Scientist: The target is a bacterial polyhydroxyalkanoic acid synthase, possibly a single domain of it. The site consists mostly of helices and loops, and the binder is a nanobody.

Target sequence: MSEPVTVDIPHKLGKAEARRRVEQGFGKLADFIPGGSVTQHAWTGDSLSFTVEGMGQRIAARLDIAEDKVHAVVDLPPFLALFADKIRGKLAKEGPRLLE

Starting nanobody: EVQLVESGGGLVQPGGSLRLSCAASGFKGEPLFESWVRQAPGKGLEWVATIISDGDHTDYVDSVKGRFTISRDNAKKSLYLQMNSLRAEDTAVYYCAALVFDDDIFFRNYFYRGQGTLVTVSS

Here is the predicted structure of the unmutated complex.
């Protein structure tokens, strides 16, 4: 079992606005699986959990919304595990744009 | 224009071998990864194998480990899948595929796939 990718995405929006923007934009993370789509998602408090599926592979992800950051936890399937460092870097670099 | 063209499919008996080729052209940057995916009759796409740009990192779906080998030739811009010890369940249309990340635009990625080549494993 591989270790999940984790990233902190800082913001100054406050929890409510960050939550709203995450709700509007999280589906773009489906682009990391070719042909991928969000097959389920659910909020538990201020945490959004969701699953992206494609090509017989599955990403499970959780976005924890806090007052000053979004904490992302992403379990990569085997076909993406080799790219964990690049995916972490892209999430860290581009994650703030999800909140714009 | 990005093009991926698969070849090498055919009819083979169980236990036999085939070598698939994929010719790639038109990419602006280096793909993040190059992969083989397959689709059995009436089924969805299944990832088979991936090789990343440095050529040293590969991974395979468990059902083909030890039997299939992915490789690439950077000079020819070609991707290969050597398939040994073929089984009936390997029958599928095989596609080569590439994902290209656009570093300048948020989450804009390009997934490319060719038209496929049919592999039939039957007695």
């Amino acid at each position: 079992m591989s270790e999940p990718v984790t990233v902190d995405i800082p913001h100054k929006l406050g929890k409510a606005e960050a939550r709203r923007r995450v709700e509007q934009g999280f589906g773009k993370l489906a682009d990391f699986i070719p042909g991928g789509s969000v097959t389920q998602h659910a909020w538990t408090g201020d945490s959004l959990s969701f699953t992206v599926e494609g090509m017989g592979q599955r990403i499970a992800a959780r976005l924890d919304i806090a007052e000053d950051k979004v904490h992302a936890v992403v379990d990569l399937p085997p076909f993406l595990a080799l790219f964990a460092d690049k995916i972490r870097g892209k999430l860290a670099k581009e994650g703030p744009r999800l909140l714009e | 224009e990005v093009q991926l063209v698969e070849s090498g499919g055919g009819l083979v008996q169980p236990g036999g071998s085939l070598r698939l080729s994929c010719a790639a052209s038109g990419f602006k940057g280096e793909p993040l990864f190059e992969s083989w995916v397959r689709q059995a009759p009436g089924k969805g796409l299944e990832w088979v194998a991936t090789i990343i740009s440095d050529g040293d990192h590969t991974d395979y779906v468990d059902s083909v480990k030890g039997r299939f080998t992915i490789s690439r030739d950077n000079a020819k811009k070609s991707l290969y899948l050597q398939m040994n010890s073929l089984r009936a369940e390997d029958t599928a249309v095989y596609y080569c595929a590439a994902l290209v990340f656009d570093d300048d635009i948020f989450f804009r990625n390009y997934f490319y796939r060719g038209q496929g080549t049919l592999v039939t494993v039957s007695s």

Colleague: All the structures and binding outcomes here are computed, and none is measured. Numbering runs sequentially along each chain rather than following an antibody scheme. Each round mutates the best nanobody so far, the reference.

Scientist: Gain, loss or no change from F to S at position 106 with F to D at 111?

Colleague: A predicted loss. In the binder's CDR3, F106 rests against target K28, E94, R97 and L98, and F111 against target P34. The variant cannot be placed reliably, perhaps because small polar residues offer too little packing surface.

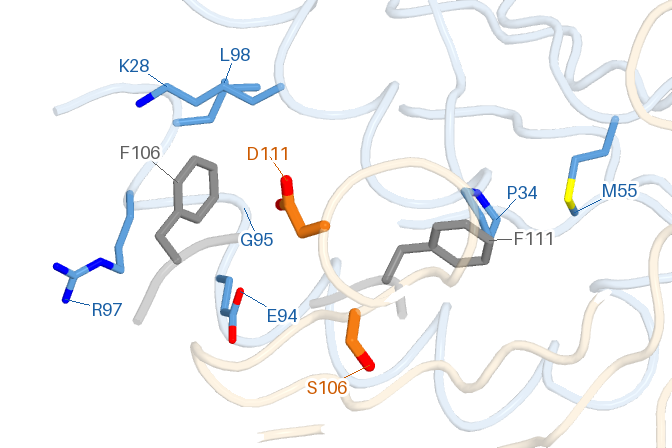
F to S at 106 and F to D at 111, overlaid on the earlier pose, with old side chains gray, new ones orange and target residues, including P34 and E94, blue. In every panel, a dashed line is a polar contact in that particular model; the text follows the consensus of the predictions, so the two can differ.

Scientist: Where does F to V at 106 with F to L at 111 stand?

Colleague: Behind the reference in predicted binding, with no dependable pose. Both replacements are hydrophobic, so that property alone seems insufficient at one or both positions.

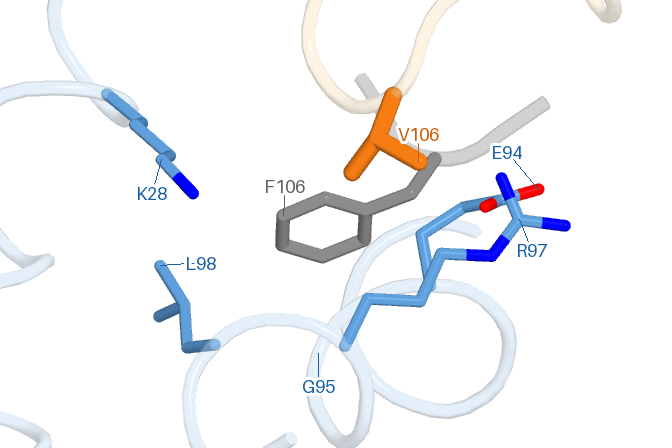
F to V at 106, near target K28, E94 and R97.

Scientist: True or false: I to S at 52 with F to P at 106 impairs recognition?

Colleague: False; predicted recognition improves, and both carry forward. In CDR2, S52 only grazes target L82 and F83, where I52 packs. P106 keeps target E94 and R97, binder F107 gains both, and binder N109 gains a hydrogen bond to the target's D31 backbone. Proline may usefully stiffen the loop, but neither mutation is tested alone.

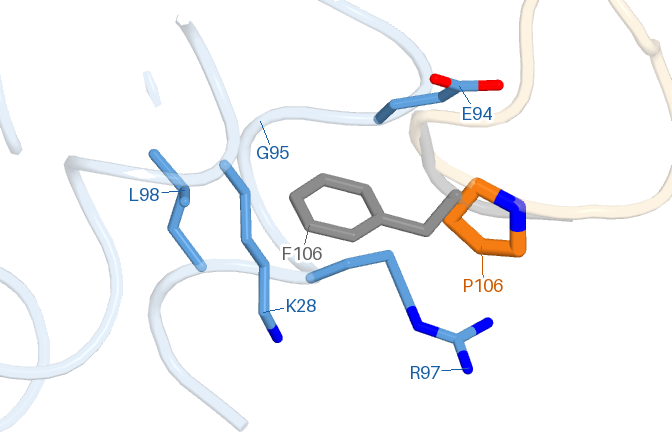
F to P at 106, near target E94 and R97.

Scientist: With N to L at 109, is binding tightened or loosened?

Colleague: Greatly loosened, the prediction says. Leucine's side chain cannot make asparagine's hydrogen bond to the target's D31 backbone. That may matter in this version of CDR3, though no trustworthy pose shows it.

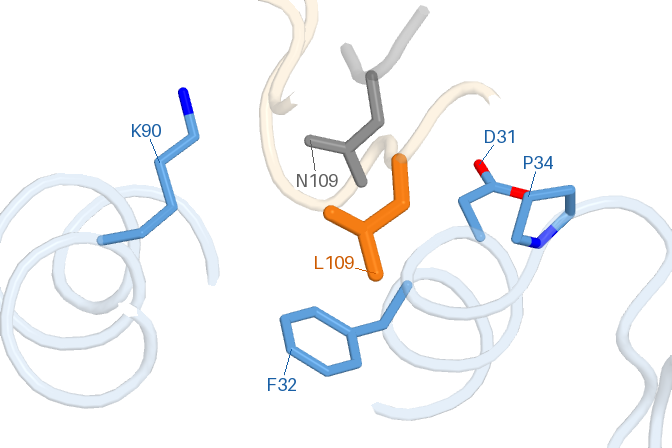
N to L at 109, near target D31, F32 and P34.

Scientist: What does F to M at 111 do to binding?

Colleague: It weakens predicted binding. M111 keeps target P34 and adds M55, and other packing appears nearby, but binder D103 approaches the similarly negative target E94. Repulsion or the missing ring may outweigh the extra contacts.

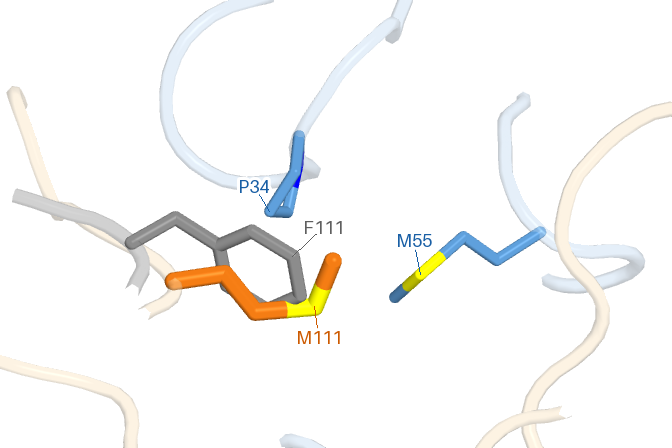
F to M at 111, near target P34 and M55.

Scientist: What's the verdict on F to Y at 101 with F to N at 107?

Colleague: Strongly unfavorable, as modelled. In the reference, F101 lies against target F32 and K90, while F107 covers target K28, E94, R97 and L98. The variant's placement is uncertain; added polarity plausibly spoils this packing.

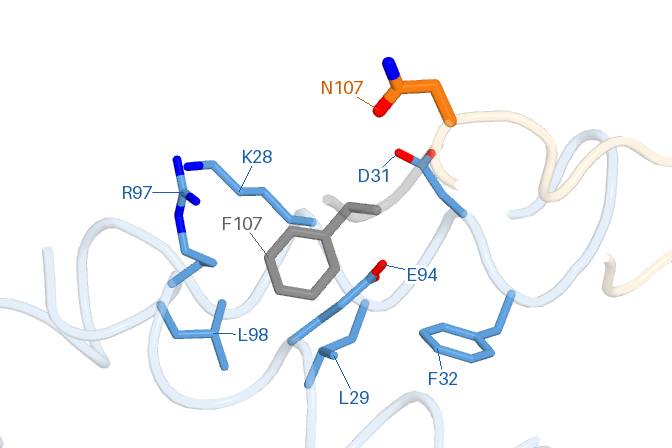
F to N at 107, overlaid on the earlier pose near target K28, E94 and L98.

Scientist: Gain, loss or no change from T to W at 50 with P to R at 106?

Colleague: A large predicted loss. T50 touches target F83, and P106 touches target E94 and R97. Tryptophan might crowd its neighbors, or arginine repel target R97, but there is no reliable pose to judge from.

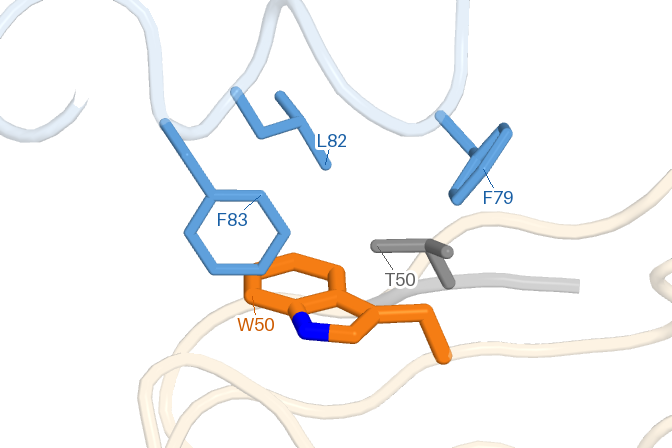
T to W at 50, near target F79, L82 and F83.

Scientist: Where does T to D at 50 stand?

Colleague: Behind the reference, by prediction. Its contact shifts from target F83 to F79. A charge beside these rings is probably costly, even though binder R108 gains a salt bridge with target D31.

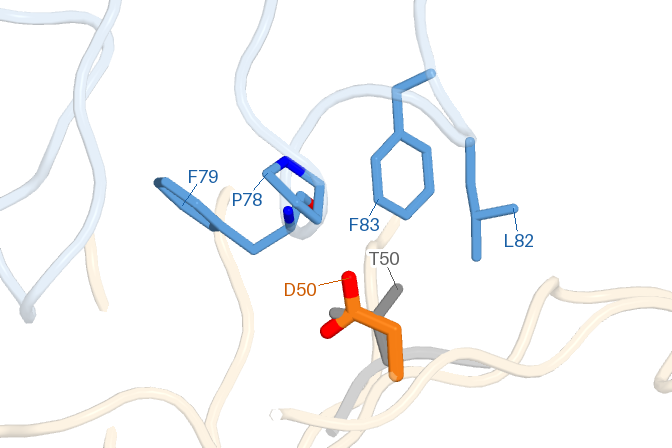
T to D at 50, near target F79 and F83.

Scientist: True or false: I to Y at 105 with F to L at 107 impairs recognition?

Colleague: True, in the model. I105 skims target K90 and E94, whereas Y105 finds no lasting partner. L107 meets target F32 and E94 but gives up K28, R97 and L98. Backbone hydrogen bonds from binder positions 107 and 102 also disappear, suggesting a less well seated loop.

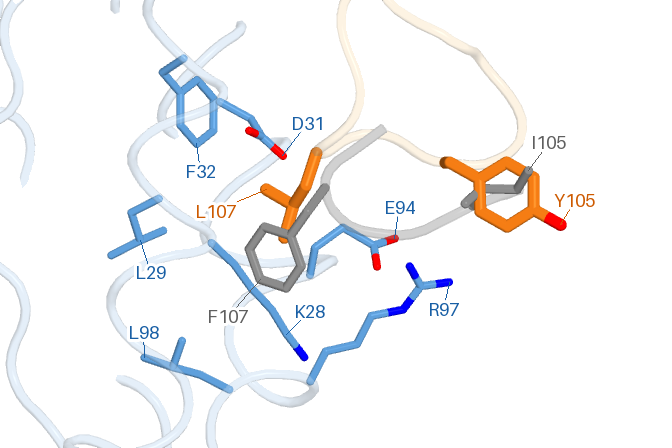
F to L at 107 and I to Y at 105, with target F32, E94 and L98.

Scientist: Does T to L at 50 tighten or loosen binding?

Colleague: It loosens modelled binding. L50 reaches target F79 as well as F83, and binder V37 gains target M55. However, binder F33 loses target L80 and binder W47 loses target P78, so the extra bulk may displace its neighbors.

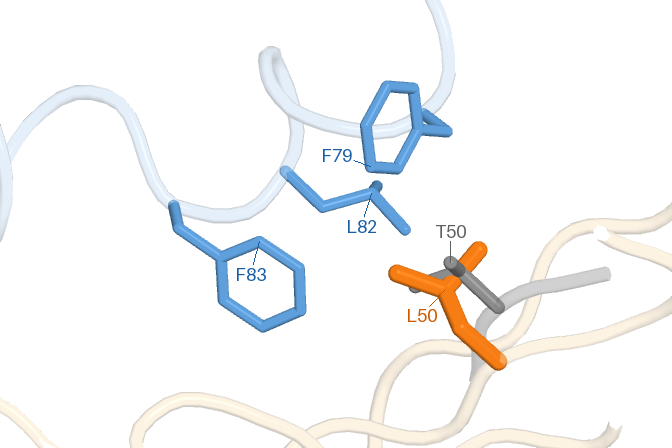
T to L at 50, near target F79, L82 and F83.

Scientist: What does F to V at 111 do?

Colleague: It weakens computed binding. Both residues touch target P34, so the contacts don't explain it. Aromatic rings often stack well on proline, which could account for both valine and methionine falling short.

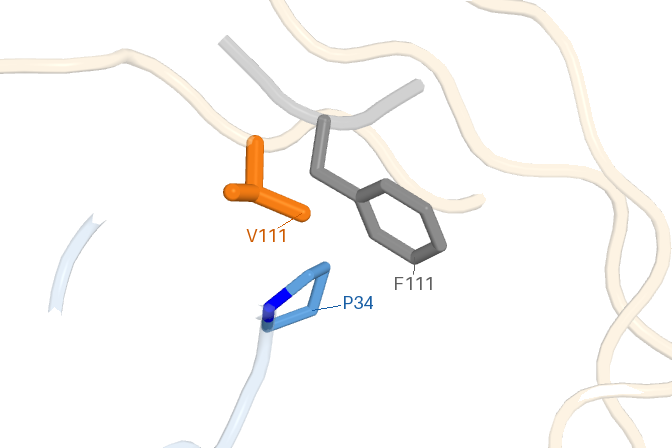
F to V at 111, beside target P34.

Scientist: What's the verdict on S to L at 52 with D to T at 103?

Colleague: Unfavorable: much weaker predicted binding. In the reference, S52 brushes target L82 and F83, and D103's backbone hydrogen-bonds to target K93. No convincing pose emerges for the variant, leaving the cause unresolved.

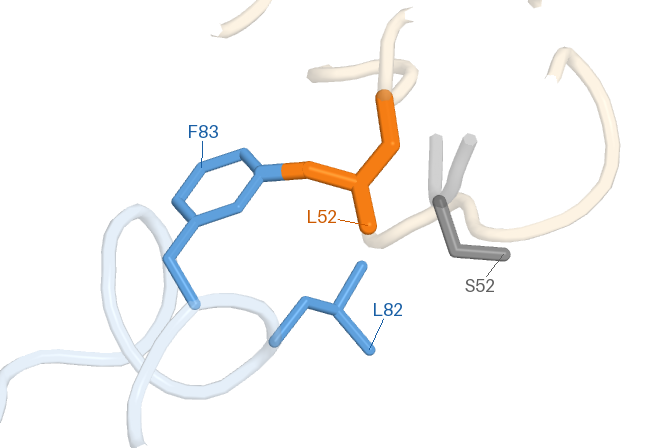
S to L at 52, near target L82 and F83.

Scientist: Gain, loss or no change from I to K at 105 with F to H at 107?

Colleague: A large computed loss. I105 makes little contact, while F107 lies across the target's helices. Histidine is smaller and more polar, and lysine adds positive charge near target K90. Either could hurt, but the pose is too uncertain to tell.

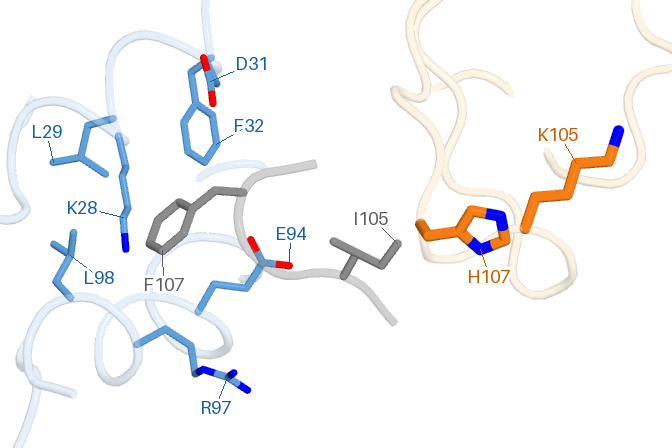
F to H at 107 and I to K at 105, overlaid on the earlier pose near target K28, E94 and R97.

Scientist: Where does F to I at 101 with D to N at 102 stand?

Colleague: Behind the reference, as predicted by the model. I101 keeps target K90 but loses F32, and N102 lacks D102's backbone hydrogen bond to target K90. Binder N109 also loses its bond to target D31, so the disturbance seems to spread along CDR3.

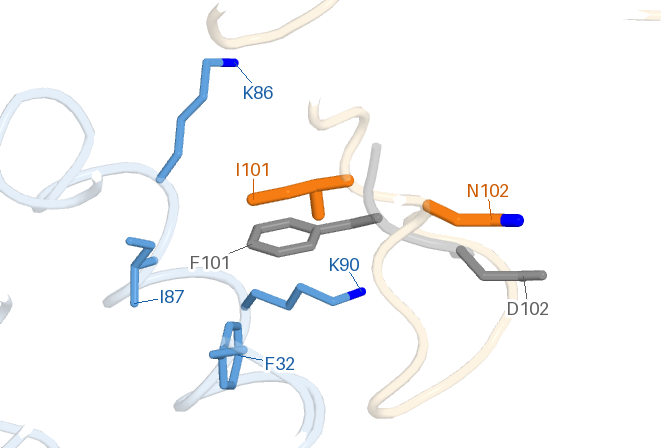
F to I at 101 and D to N at 102, near target F32 and K90.

Scientist: True or false: L to F at 99 with N to L at 109 impairs recognition?

Colleague: False; modelled recognition improves, and this becomes the reference. L99 scarcely reaches target F32, but F99 presses against target P34, M55 and F79. L109 packs against target F32, P34 and F79, and bonds backbone to backbone with D31. Binder F107 and R108 pick up contacts too. Since L109 alone fares badly, it seems to need F99, perhaps to complete a shared hydrophobic cluster.

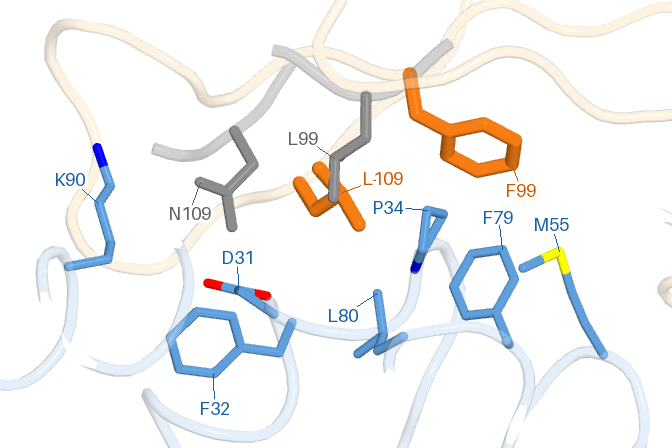
N to L at 109 and L to F at 99, near target D31, P34, M55 and F79.

Scientist: With F to E at 101, is binding tightened or loosened?

Colleague: Sharply loosened, by prediction. F101 nestles against target F32, I87 and K90, whereas E101 merely grazes target K86. Binder R108 and L109 also lose their hold on target D31. This patch apparently prefers a nonpolar ring to a charge, despite its lysines.

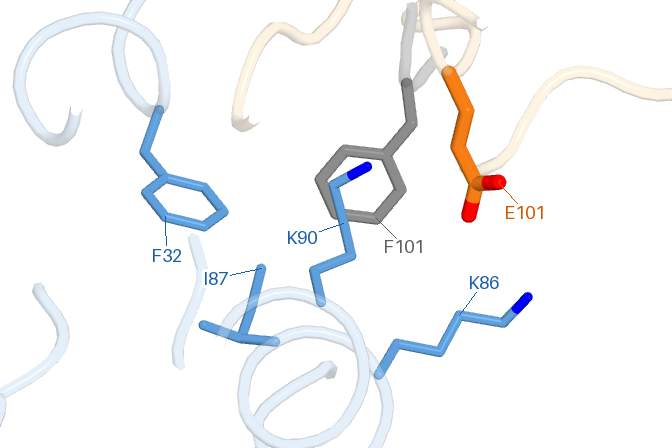
F to E at 101, near target F32, K86, I87 and K90.

Scientist: What does L to V at 32 with F to I at 99 do?

Colleague: It greatly weakens predicted binding. In CDR1, L32 touches target K86, while F99 spans target P34, M55 and F79. The smaller replacements may leave gaps, though the variant cannot be confidently positioned.

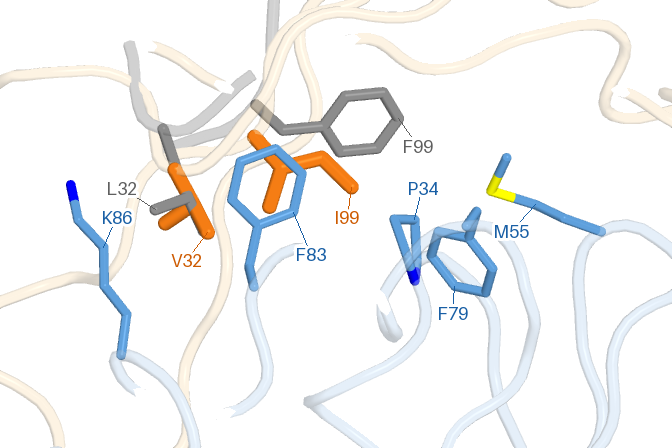
F to I at 99 and L to V at 32, with target P34, M55, F79 and K86.

Scientist: What's the verdict on H to R at 57?

Colleague: Favorable: stronger predicted binding, and the mutation stays. In CDR2, R57 retains histidine's packing against target L82 and adds a hydrogen bond to its backbone. Arginine's reach probably allows this, though binder L109 loses target F79.

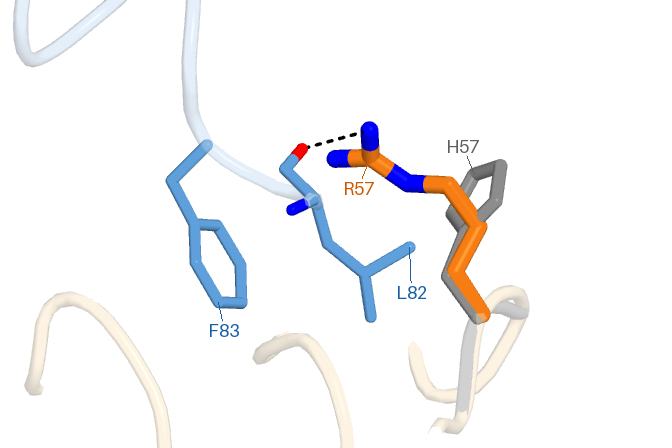
H to R at 57, near target L82 and F83.

Scientist: Gain, loss or no change from E to M at 34?

Colleague: A predicted gain, also kept. Neither residue at this CDR1 position steadily touches the target, but binder L109 regains target F79. The effect is presumably indirect, perhaps through better packing within the nanobody.

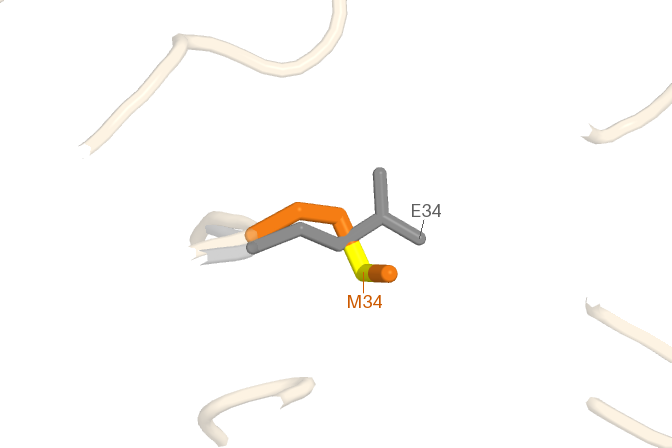
E to M at 34, with no target residue close enough to draw.

Scientist: Which design is best overall?

Colleague: That latest one, with M34, S52, R57, F99, P106 and L109. Its predicted binding is far better than the start's, and its interface is modelled with confidence.

Final nanobody: EVQLVESGGGLVQPGGSLRLSCAASGFKGEPLFMSWVRQAPGKGLEWVATISSDGDRTDYVDSVKGRFTISRDNAKKSLYLQMNSLRAEDTAVYYCAAFVFDDDIPFRLYFYRGQGTLVTVSS

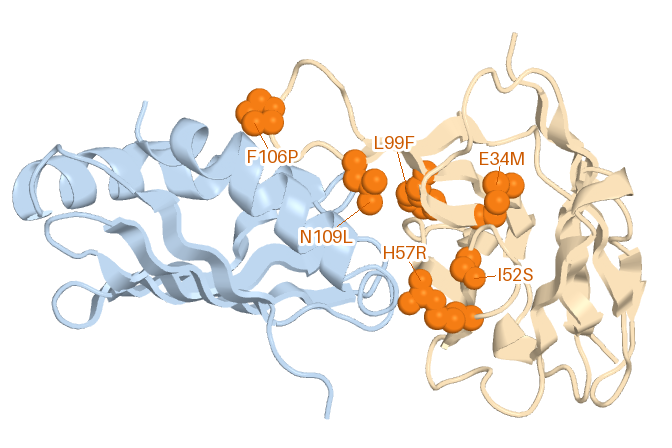
The final complex, with the target pale blue, the binder pale orange and the side chains that differ from the start as orange spheres.

Scientist: So what does this target want from a binder?

Colleague: The predictions favor broad hydrophobic packing, supported by hydrogen bonds to the target's backbone. In CDR3, they favor phenylalanines at 101 and 107 against the helices, and F99, L109 and F111 around target P34, with L109 accepted only alongside F99. Binder F33 and framework W47 cover the loop around target F79, and R57 holds target L82.

They also favor small, uncharged threonine at binder position 50, methionine over glutamate at 34, and S52 with P106 as a pair. They disfavor charge or bulk at 50, glutamate at 101, and losing the ring at 111. Every replacement of F107 loses too, though always in company with another mutation.